Designing a minibinder for bacterial ribosomal protein uL18

A surface crowded with arginine and lysine is awkward to cover: its long, charged side chains are at home in water, and a binder has to compensate for the water it displaces. The site on bacterial large ribosomal subunit protein uL18 poses this problem, with basic residues set among loops and a few nonpolar side chains. The starting binder is a helical protein of 72 residues. Every structure and binding effect described here is computed, and none is measured.

Target sequence: MRKQERKTMQARGRRVARVRAKVKGTEQRPRLTVARSLRHISAQLIDDAAGKTLVSASDRDVKAAKGAKPAEVAREVGKEIAKRAIEKNIQYAVFDRRDKKYHGRVKAVADGAREGGLIF

Starting binder: MSREELIEYVKDDYEDMVNEGYTAQDFIELILEEGGHTAEDYEVVYEALRLAGKPEEAEIFWELAQEILAAQ

Modelled complex:
Amino acid sequence: MRKQERKTMQARGRRVARVRAKVKGTEQRPRLTVARSLRHISAQLIDDAAGKTLVSASDRDVKAAKGAKPAEVAREVGKEIAKRAIEKNIQYAVFDRRDKKYHGRVKAVADGAREGGLIF
Amino acid sequence: MSREELIEYVKDDYEDMVNEGYTAQDFIELILEEGGHTAEDYEVVYEALRLAGKPEEAEIFWELAQEILAAQ
Repeated sequence: MRKQERKTMQARGRRVARVRAKVKGTEQRPRLTVARSLRHISAQLIDDAAGKTLVSASDRDVKAAKGAKPAEVAREVGKEIAKRAIEKNIQYAVFDRRDKKYHGRVKAVADGAREGGLIF
Repeated sequence: MSREELIEYVKDDYEDMVNEGYTAQDFIELILEEGGHTAEDYEVVYEALRLAGKPEEAEIFWELAQEILAAQ
């Protein structure tokens, strides 16, 4: 891929993210957000009205088997954030799919959170 | 995680995305949107895509890694 095509793709990605409508979380229905990098995945439940993270979990917080696949690790992160949320009497969330594509590890976090009892 | 383990991890991540109906181009855009990668990170993605049978699509990541190394 040529250098100019590469730069155009990078600029396009930034523009798409900019124009999406934002979902807002509250204390009783916080916003579930997923952050991924090449090596790691984490999730937060955010109260946007207060500007505050109520609950978080990351792949560092879970014990996955050695060689576990990305989706398996992400599912465990989802179960963990749901567990921590329920311990704080948080059962409902709003999941904002428009900030990130709903696929792979991001989908697996959501699946694990639902399995762990979080409703969204 | 060793380099070899990370390559396989990234390959598995890519293959999960494809199994959900996304393309190699969708994966490229995802990695580029994340930003903040080192030259080694891009080399890992390059190797992962090559192992997944996408050597032409992988070339952008080799080029990005070389661009970063040349700037140092």

In the starting model, the binder's first helix runs past target Leu38, Arg39, Pro70 and His103, and binder Asp13 pairs with target Arg36 and Arg105. Each trial is made on the current lead, the best design so far, and judged against it.

Trial 1. In silico, L6F with D12Y should raise affinity for the target. In the binder's first helix, Leu6 touches target Arg39, whereas Phe6 also reaches Leu38. Binder Tyr12 keeps the aspartate's contact with target Pro70 and adds Lys69. Elsewhere, binder His37 meets target Leu38, while binder Asp41 loses its salt bridge to target Arg39. The rings plausibly cover more nonpolar surface, though their contributions cannot be separated. This variant becomes the current lead.

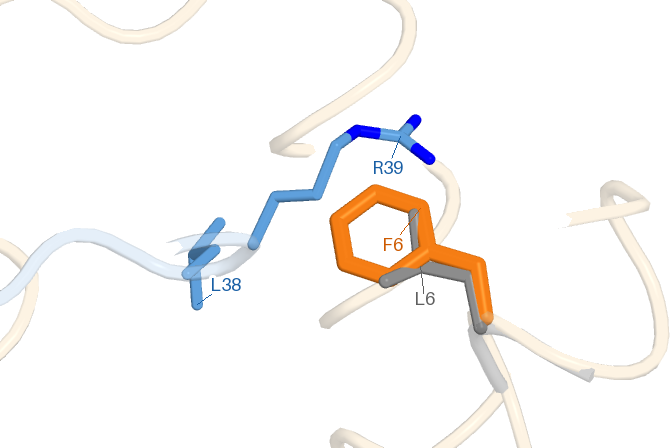
L6F beside target Leu38 and Arg39, with the old side chain gray, the new one orange and target residues blue. Only one of the repeated predictions is pictured each time, with dashes for its possible hydrogen bonds; some don't hold up in repeat predictions, and the text doesn't count them.

Trial 2. Change: E20K and D41I. Predicted effect on the binder's hold on the target: much looser. In the current lead, Glu20 lies against target His103 and hydrogen bonds to the Gly104 backbone, while binder Asp41, in the third helix, touches target Leu38. The variant cannot be placed reliably. Removing acids and adding a lysine probably suits this basic surface poorly.

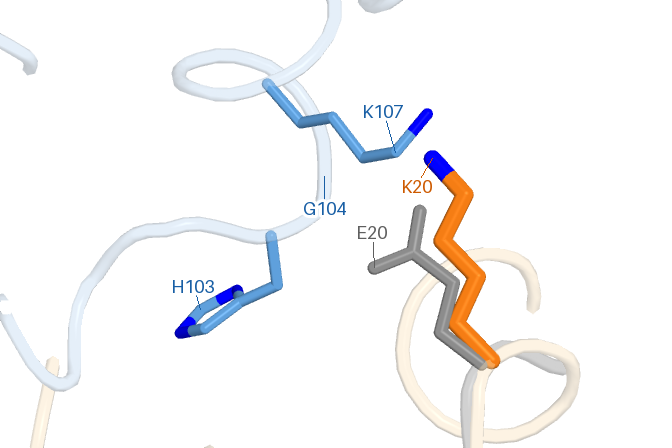
E20K laid onto the current lead's pose, near target His103, Gly104 and Lys107.

Trial 3. Compared with the current lead, the binder carrying Y9W and M17F shows essentially no change in predicted affinity. Binder Trp9 keeps the tyrosine's contact with target Pro70, reaches Val73 and hydrogen bonds to the Leu38 backbone. Further along the first helix, Phe17 touches target Lys101 as well as His103, the methionine's partner. The added contacts bring no evident benefit, and neither replacement is kept.

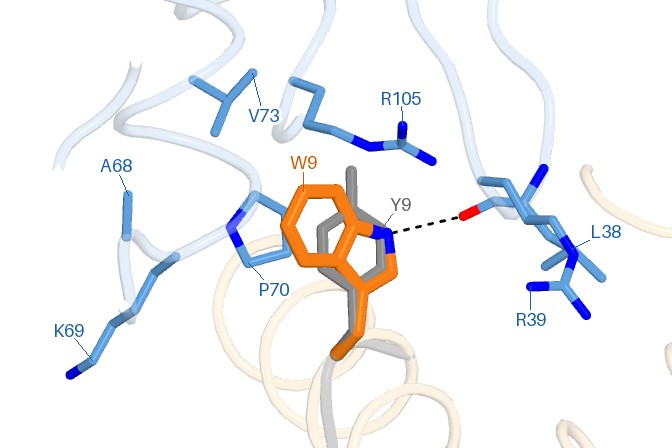
Y9W near target Leu38, Pro70 and Val73, with the old binder laid onto the new pose.

Trial 4. The E20D, Y22R and L30E variant is expected to bind far more strongly than the current lead. Binder Asp20 preserves the glutamate's contacts with target His103 and Gly104. In the following loop, Arg22 rests against target His103 as the tyrosine did, but also hydrogen bonds to it and to the Lys100 backbone. In the second helix, where Leu30 simply leaned on target Arg36, binder Glu30 forms a salt bridge with that arginine and a hydrogen bond to target His103.

Binder Asp13 and Glu34 give up their salt bridges to target Arg36. Glu34 instead engages target Ser37 and the Leu38 backbone, and binder Tyr9 gains a hydrogen bond to target Arg105. The polar network around the target histidine is a likely source of the gain, although no replacement is isolated. All three are carried forward in the new lead.

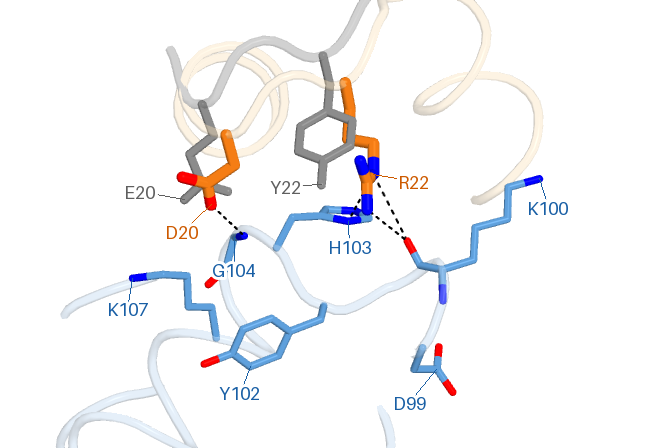
Y22R and E20D with target Lys100, His103, Gly104 and their neighbours.

Trial 5. The combination of D20N, E30D and I31R greatly reduces modelled affinity. Binder Asn20 only grazes target His103 and lacks the aspartate's bond to the Gly104 backbone. Binder Asp30 pairs with target Arg36 and Lys101 but loses the hydrogen bond to His103. Next to it, Arg31 replaces an isoleucine that skims target Leu38, bringing positive charge close to target Arg36 and Arg105. Repulsion and lost hydrogen bonds may both contribute, and the current lead stands.

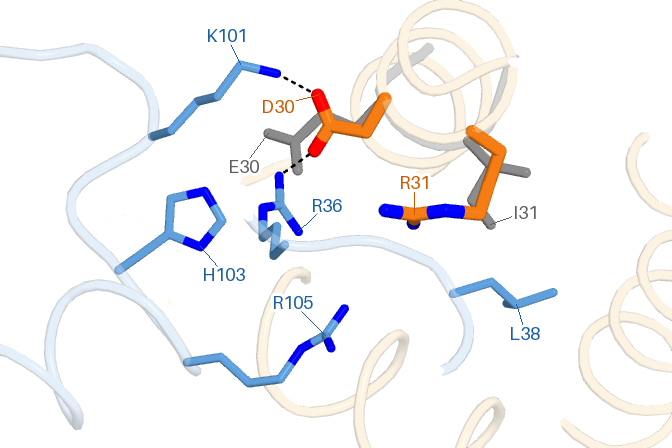
E30D and I31R among target Arg36, Lys101, His103 and Arg105.

Trial 6. Introduced into this binder, D20N, E30Y and E34H are a large predicted setback for binding. They remove the carboxylates that engage target Gly104, Arg36, His103 and the Leu38 backbone. No trustworthy arrangement of the complex emerges, so poorer charge matching is only an inference. The variant is dropped.

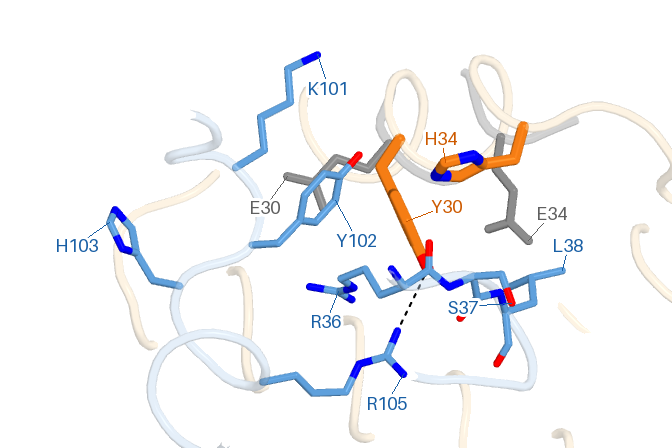
E30Y and E34H near target Arg36, Ser37, Leu38 and His103.

Trial 7. In silico, D20I, E34K and D41L should sharply lower affinity. In the current lead, Asp20 and Glu34 bond to the target backbone, and Asp41 once again pairs with target Arg39. The variant's placement is uncertain, but nonpolar side chains and a lysine cannot reproduce the chemistry of those acids, which may explain the loss. None is kept.

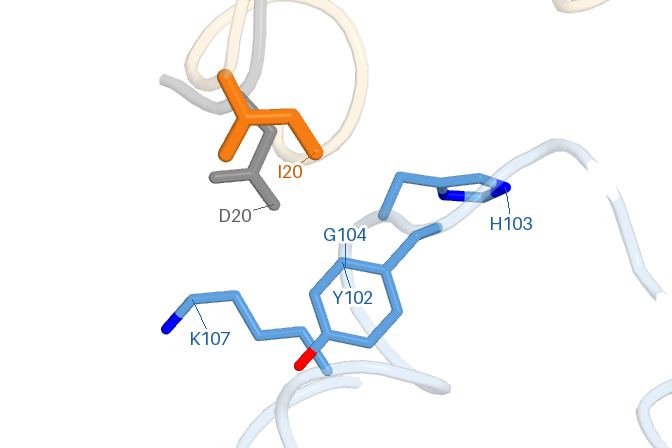
D20I beside target Tyr102, His103, Gly104 and Lys107.

Trial 8. Change: F6I and V45F. Computed effect on the binder's hold: far looser. Binder Phe6 and Val45 approach target Leu38 from the first and third helices, and the variant gives no dependable contacts to compare. With charge unchanged, shape is the likelier cause: isoleucine may cover too little, or the new ring may crowd its neighbours. The current lead stays.

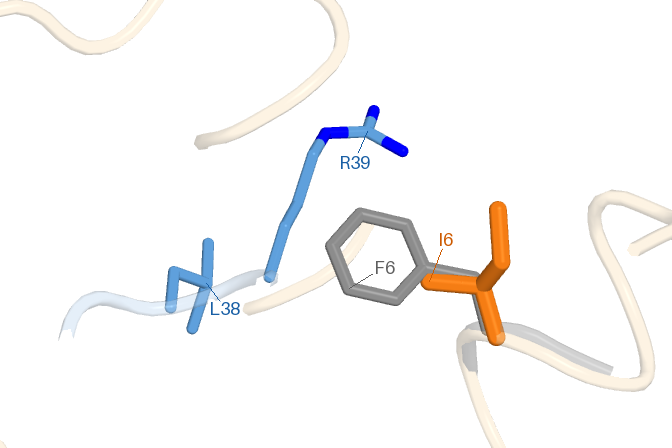
F6I overlaid on the current lead's pose, beside target Leu38 and Arg39.

Trial 9. Relative to the current lead, the binder carrying Y9W, R22Y and L51K shows a large loss of predicted affinity. Binder Trp9 again reaches target Val73 and the Leu38 backbone, but now gives up a hydrogen bond to Arg105. Binder Tyr22 lies against target Lys101 and His103 without the arginine's hydrogen bonds, and binder Glu33 loses a salt bridge to that lysine. Position 51, in the third helix, makes no lasting contact with either side chain. The lost polar contacts seem to outweigh the new packing, and the variant is set aside.

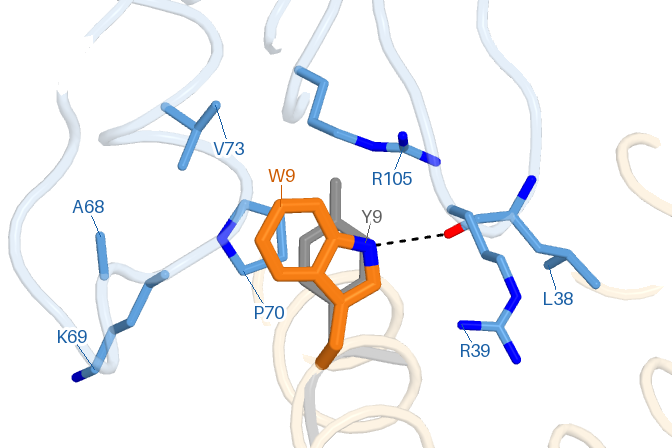
Y9W with target Leu38, Pro70, Val73 and Arg105, the old binder superposed on the new pose.

Trial 10. The D20Y and H37E variant is expected to bind much more weakly than the current lead. Binder Tyr20 touches target His103 and Lys107 but forfeits the Gly104 backbone bond. In a binder loop, Glu37 does not maintain the histidine's contact with target Leu38. The binder shifts, and its Glu34 leaves target Ser37 and Leu38. Either replacement could be behind the movement, and both are discarded.

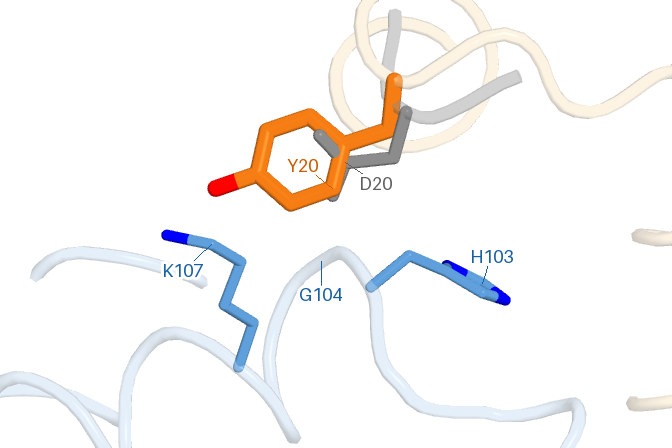
D20Y near target His103, Gly104 and Lys107.

Trial 11. Together, F6D, V10M and Y12Q strongly reduce computed affinity. The original first-helix residues cover target Leu38, Arg39, Lys69 and Pro70, and the variant has no convincing binding position. Presumably an extra acid, even near an arginine, cannot make up for disrupting this packing. The current lead is retained.

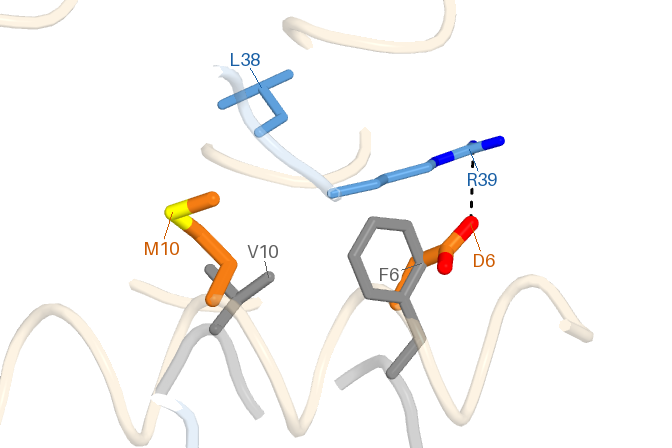
F6D and V10M beside target Leu38 and Arg39.

Trial 12. Introduced into the first helix, E5K and D13G are a major setback for predicted binding. Binder Glu5 only brushes target Lys66, but binder Asp13 sits against target Pro70 and pairs with Arg105. The new complex is too uncertain to read. Glycine removes that carboxylate and may loosen the helix, while lysine adds positive charge. Neither is carried forward.

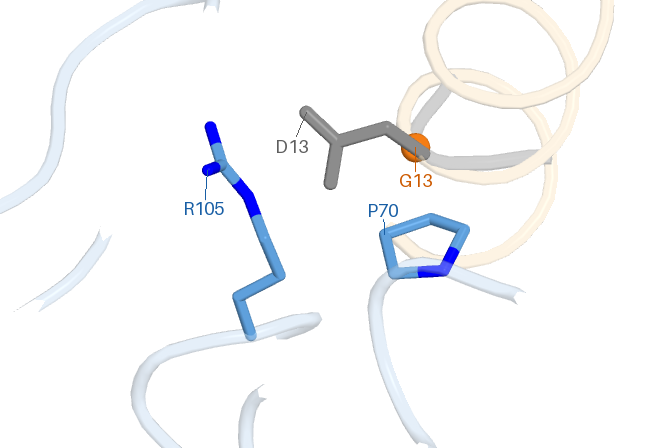
D13G laid onto the current lead's pose, with target Pro70 and Arg105.

Trial 13. In silico, Y12F with E30W should lower affinity substantially. Binder Phe12 keeps the tyrosine's contacts with target Lys69 and Pro70. Binder Trp30 spreads over target Arg36, Ser37 and Leu38, without the glutamate's salt bridge or its bond to His103. The binder moves, and its Tyr9, Arg22 and Glu34 lose hydrogen bonds. These changes point toward position 30 without proving it responsible. The current lead holds.

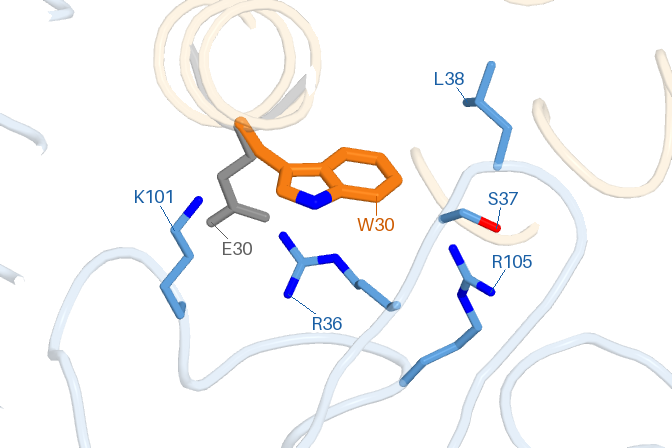
E30W near target Arg36, Ser37 and Leu38, with the old binder laid onto the new pose.

Trial 14. Change: D13N and D20S. Modelled effect on the binder's hold: much looser. The binder's aspartates engage target Arg105 and the Gly104 backbone, and their replacements yield no reliable structure of the complex. Both new side chains can hydrogen bond, which suggests that polarity without charge is insufficient at one or both positions. The pair is not kept.

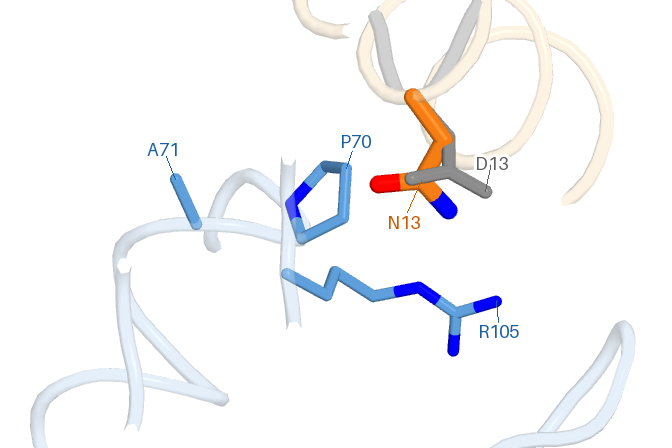
D13N overlaid on the current lead's pose, near target Pro70, Ala71 and Arg105.

Trial 15. Against the current lead, the binder carrying F6L, Y12F and E30W shows a steep fall in predicted affinity. Binder Leu6 still touches target Leu38 and Arg39, but the pose changes, and binder Phe12 leaves target Lys69 for the region around Ala71 and Arg105. Binder Trp30 now lies against target Arg36, Lys101 and His103, again without the glutamate's polar bonds. Binder Tyr9 and Asp20 also lose their hydrogen bonds. Bulk appears a poor substitute for these interactions, and the variant is dropped.

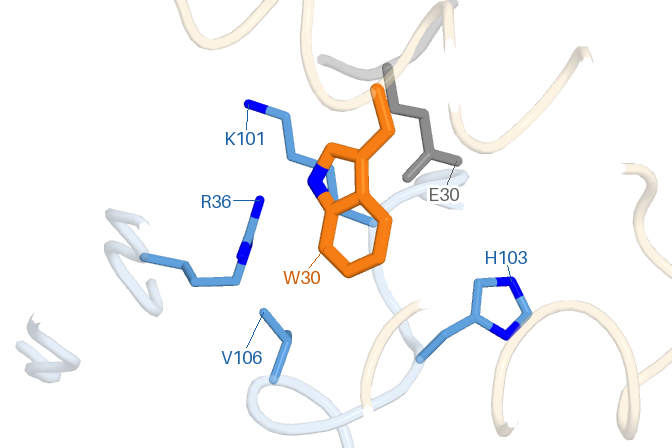
E30W among target Arg36, Lys101, His103 and Val106, the old binder superposed on the new pose.

Trial 16. The R22Y and E34K variant is predicted to bind far more weakly than the current lead. Binder Tyr22 again offers only packing against target Lys101 and His103. Binder Lys34 bonds to the backbone of target Arg36 in place of Leu38, while binder Tyr9 and Glu33 lose their polar links to target Arg105 and Lys101. Missing hydrogen bonds and the charge reversal are both plausible costs. The lead is unchanged.

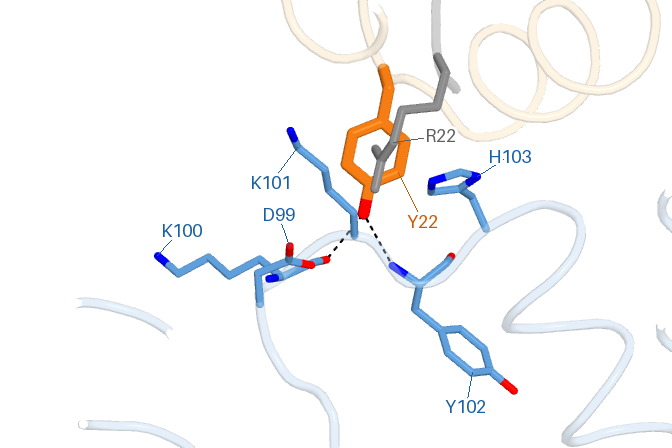
R22Y beside the target loop from Asp99 to His103.

Trial 17. The set of Y9W, Y12G and E30L reduces predicted affinity. Binder Trp9 exchanges the bond to target Arg105 for one to the Leu38 backbone and covers Lys69, Pro70 and Val73. Binder Gly12, lacking the ring, scarcely reaches target Pro70. Binder Leu30 meets target Arg36 and Lys101 without polar bonds, and binder Asp13 and Glu34 resume pairing with that arginine. This rearrangement may cushion the loss, but the variant is not adopted.

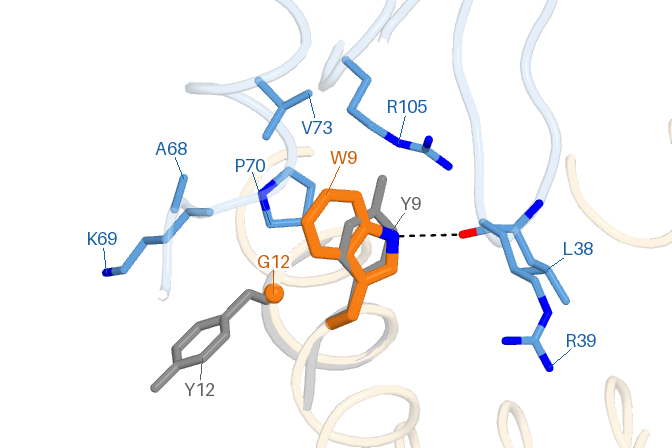
Y9W and Y12G near target Leu38, Lys69, Pro70 and Val73, with the old binder laid onto the new pose.

Trial 18. Introduced into this binder, E5Q and Y9I are a severe setback for computed binding. Binder Gln5 loses the glutamate's faint contact with target Lys66. Binder Ile9 touches target Pro70 and Arg105 but cannot supply the tyrosine's hydrogen bond. The binder shifts, parting its Val10 from target Leu38 and its Tyr12 from target Lys69. A ring at position 9 may help seat the first helix. Neither replacement is retained.

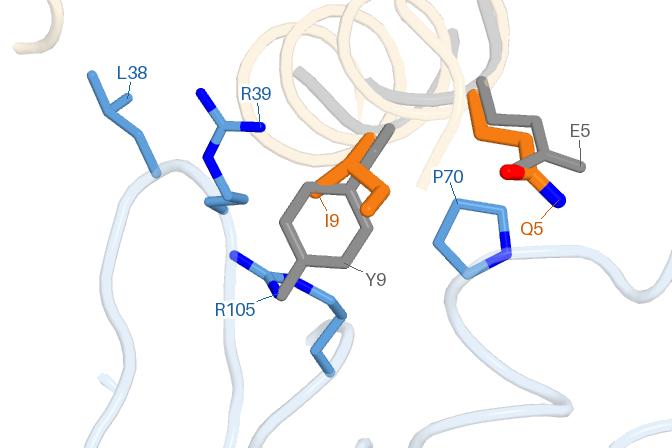
Y9I and E5Q with target Leu38, Arg39, Pro70 and Arg105, the old binder overlaid on the new pose.

Trial 19. In silico, E5R with F6Y should greatly lower affinity. Binder Arg5, like the glutamate, hardly meets the target near Lys66, and binder Tyr6 keeps the phenylalanine's contacts with target Leu38 and Arg39. Elsewhere, binder Tyr9, Arg22 and Glu33 lose polar bonds to target Arg105, His103 and Lys101, respectively. The local contacts do not explain so large a loss, though added positive charge may contribute. The variant is discarded.

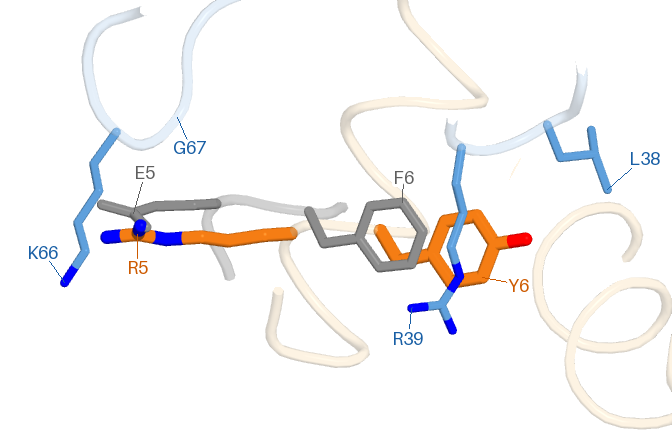
F6Y and E5R near target Leu38, Arg39, Lys66 and Gly67.

The best design overall comes from trial 4 and carries L6F, D12Y, E20D, Y22R and L30E. It is predicted to bind far better than the starting binder, and its interface is modelled with confidence.

Final binder: MSREEFIEYVKYDYEDMVNDGRTAQDFIEEILEEGGHTAEDYEVVYEALRLAGKPEEAEIFWELAQEILAAQ

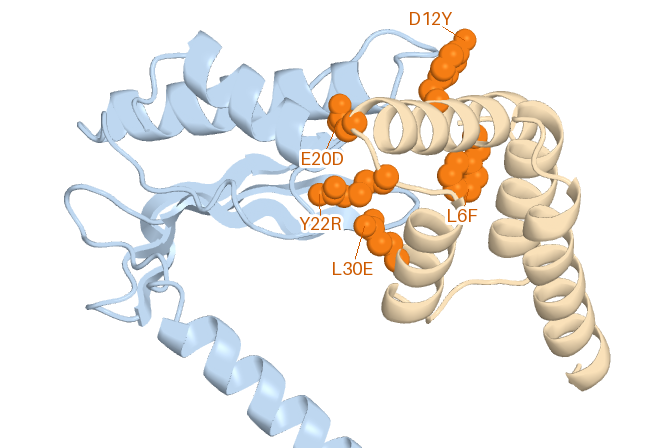
The whole final complex, with the target pale blue, the binder pale orange and side chains that differ from the start as orange spheres.

The predictions favor a binder that combines well-placed acids with close packing on target Leu38 and Pro70. Because every trial changes several residues, preferences at single positions remain inferences. Binder Phe6, Val10, His37 and Val45 gather around target Leu38, while aromatic side chains at binder positions 9 and 12 cover target Pro70. Around target His103, the favored binder set is an acid at 20 for the Gly104 backbone, a hydrogen-bonding arginine at 22, and a glutamate at 30, long enough to reach both the histidine and target Arg36. Binder Asp13, Glu33 and Asp41 pair with target Arg105, Lys101 and Arg39, respectively, and binder Glu34 holds the target backbone at Leu38.

The predictions disfavor designs that neutralize or reverse these acids, put bulky rings at binder positions 20 or 30, or strip the rings from the first helix. New positive charge is also best avoided unless, like binder Arg22, it has specific hydrogen-bonding partners on the target.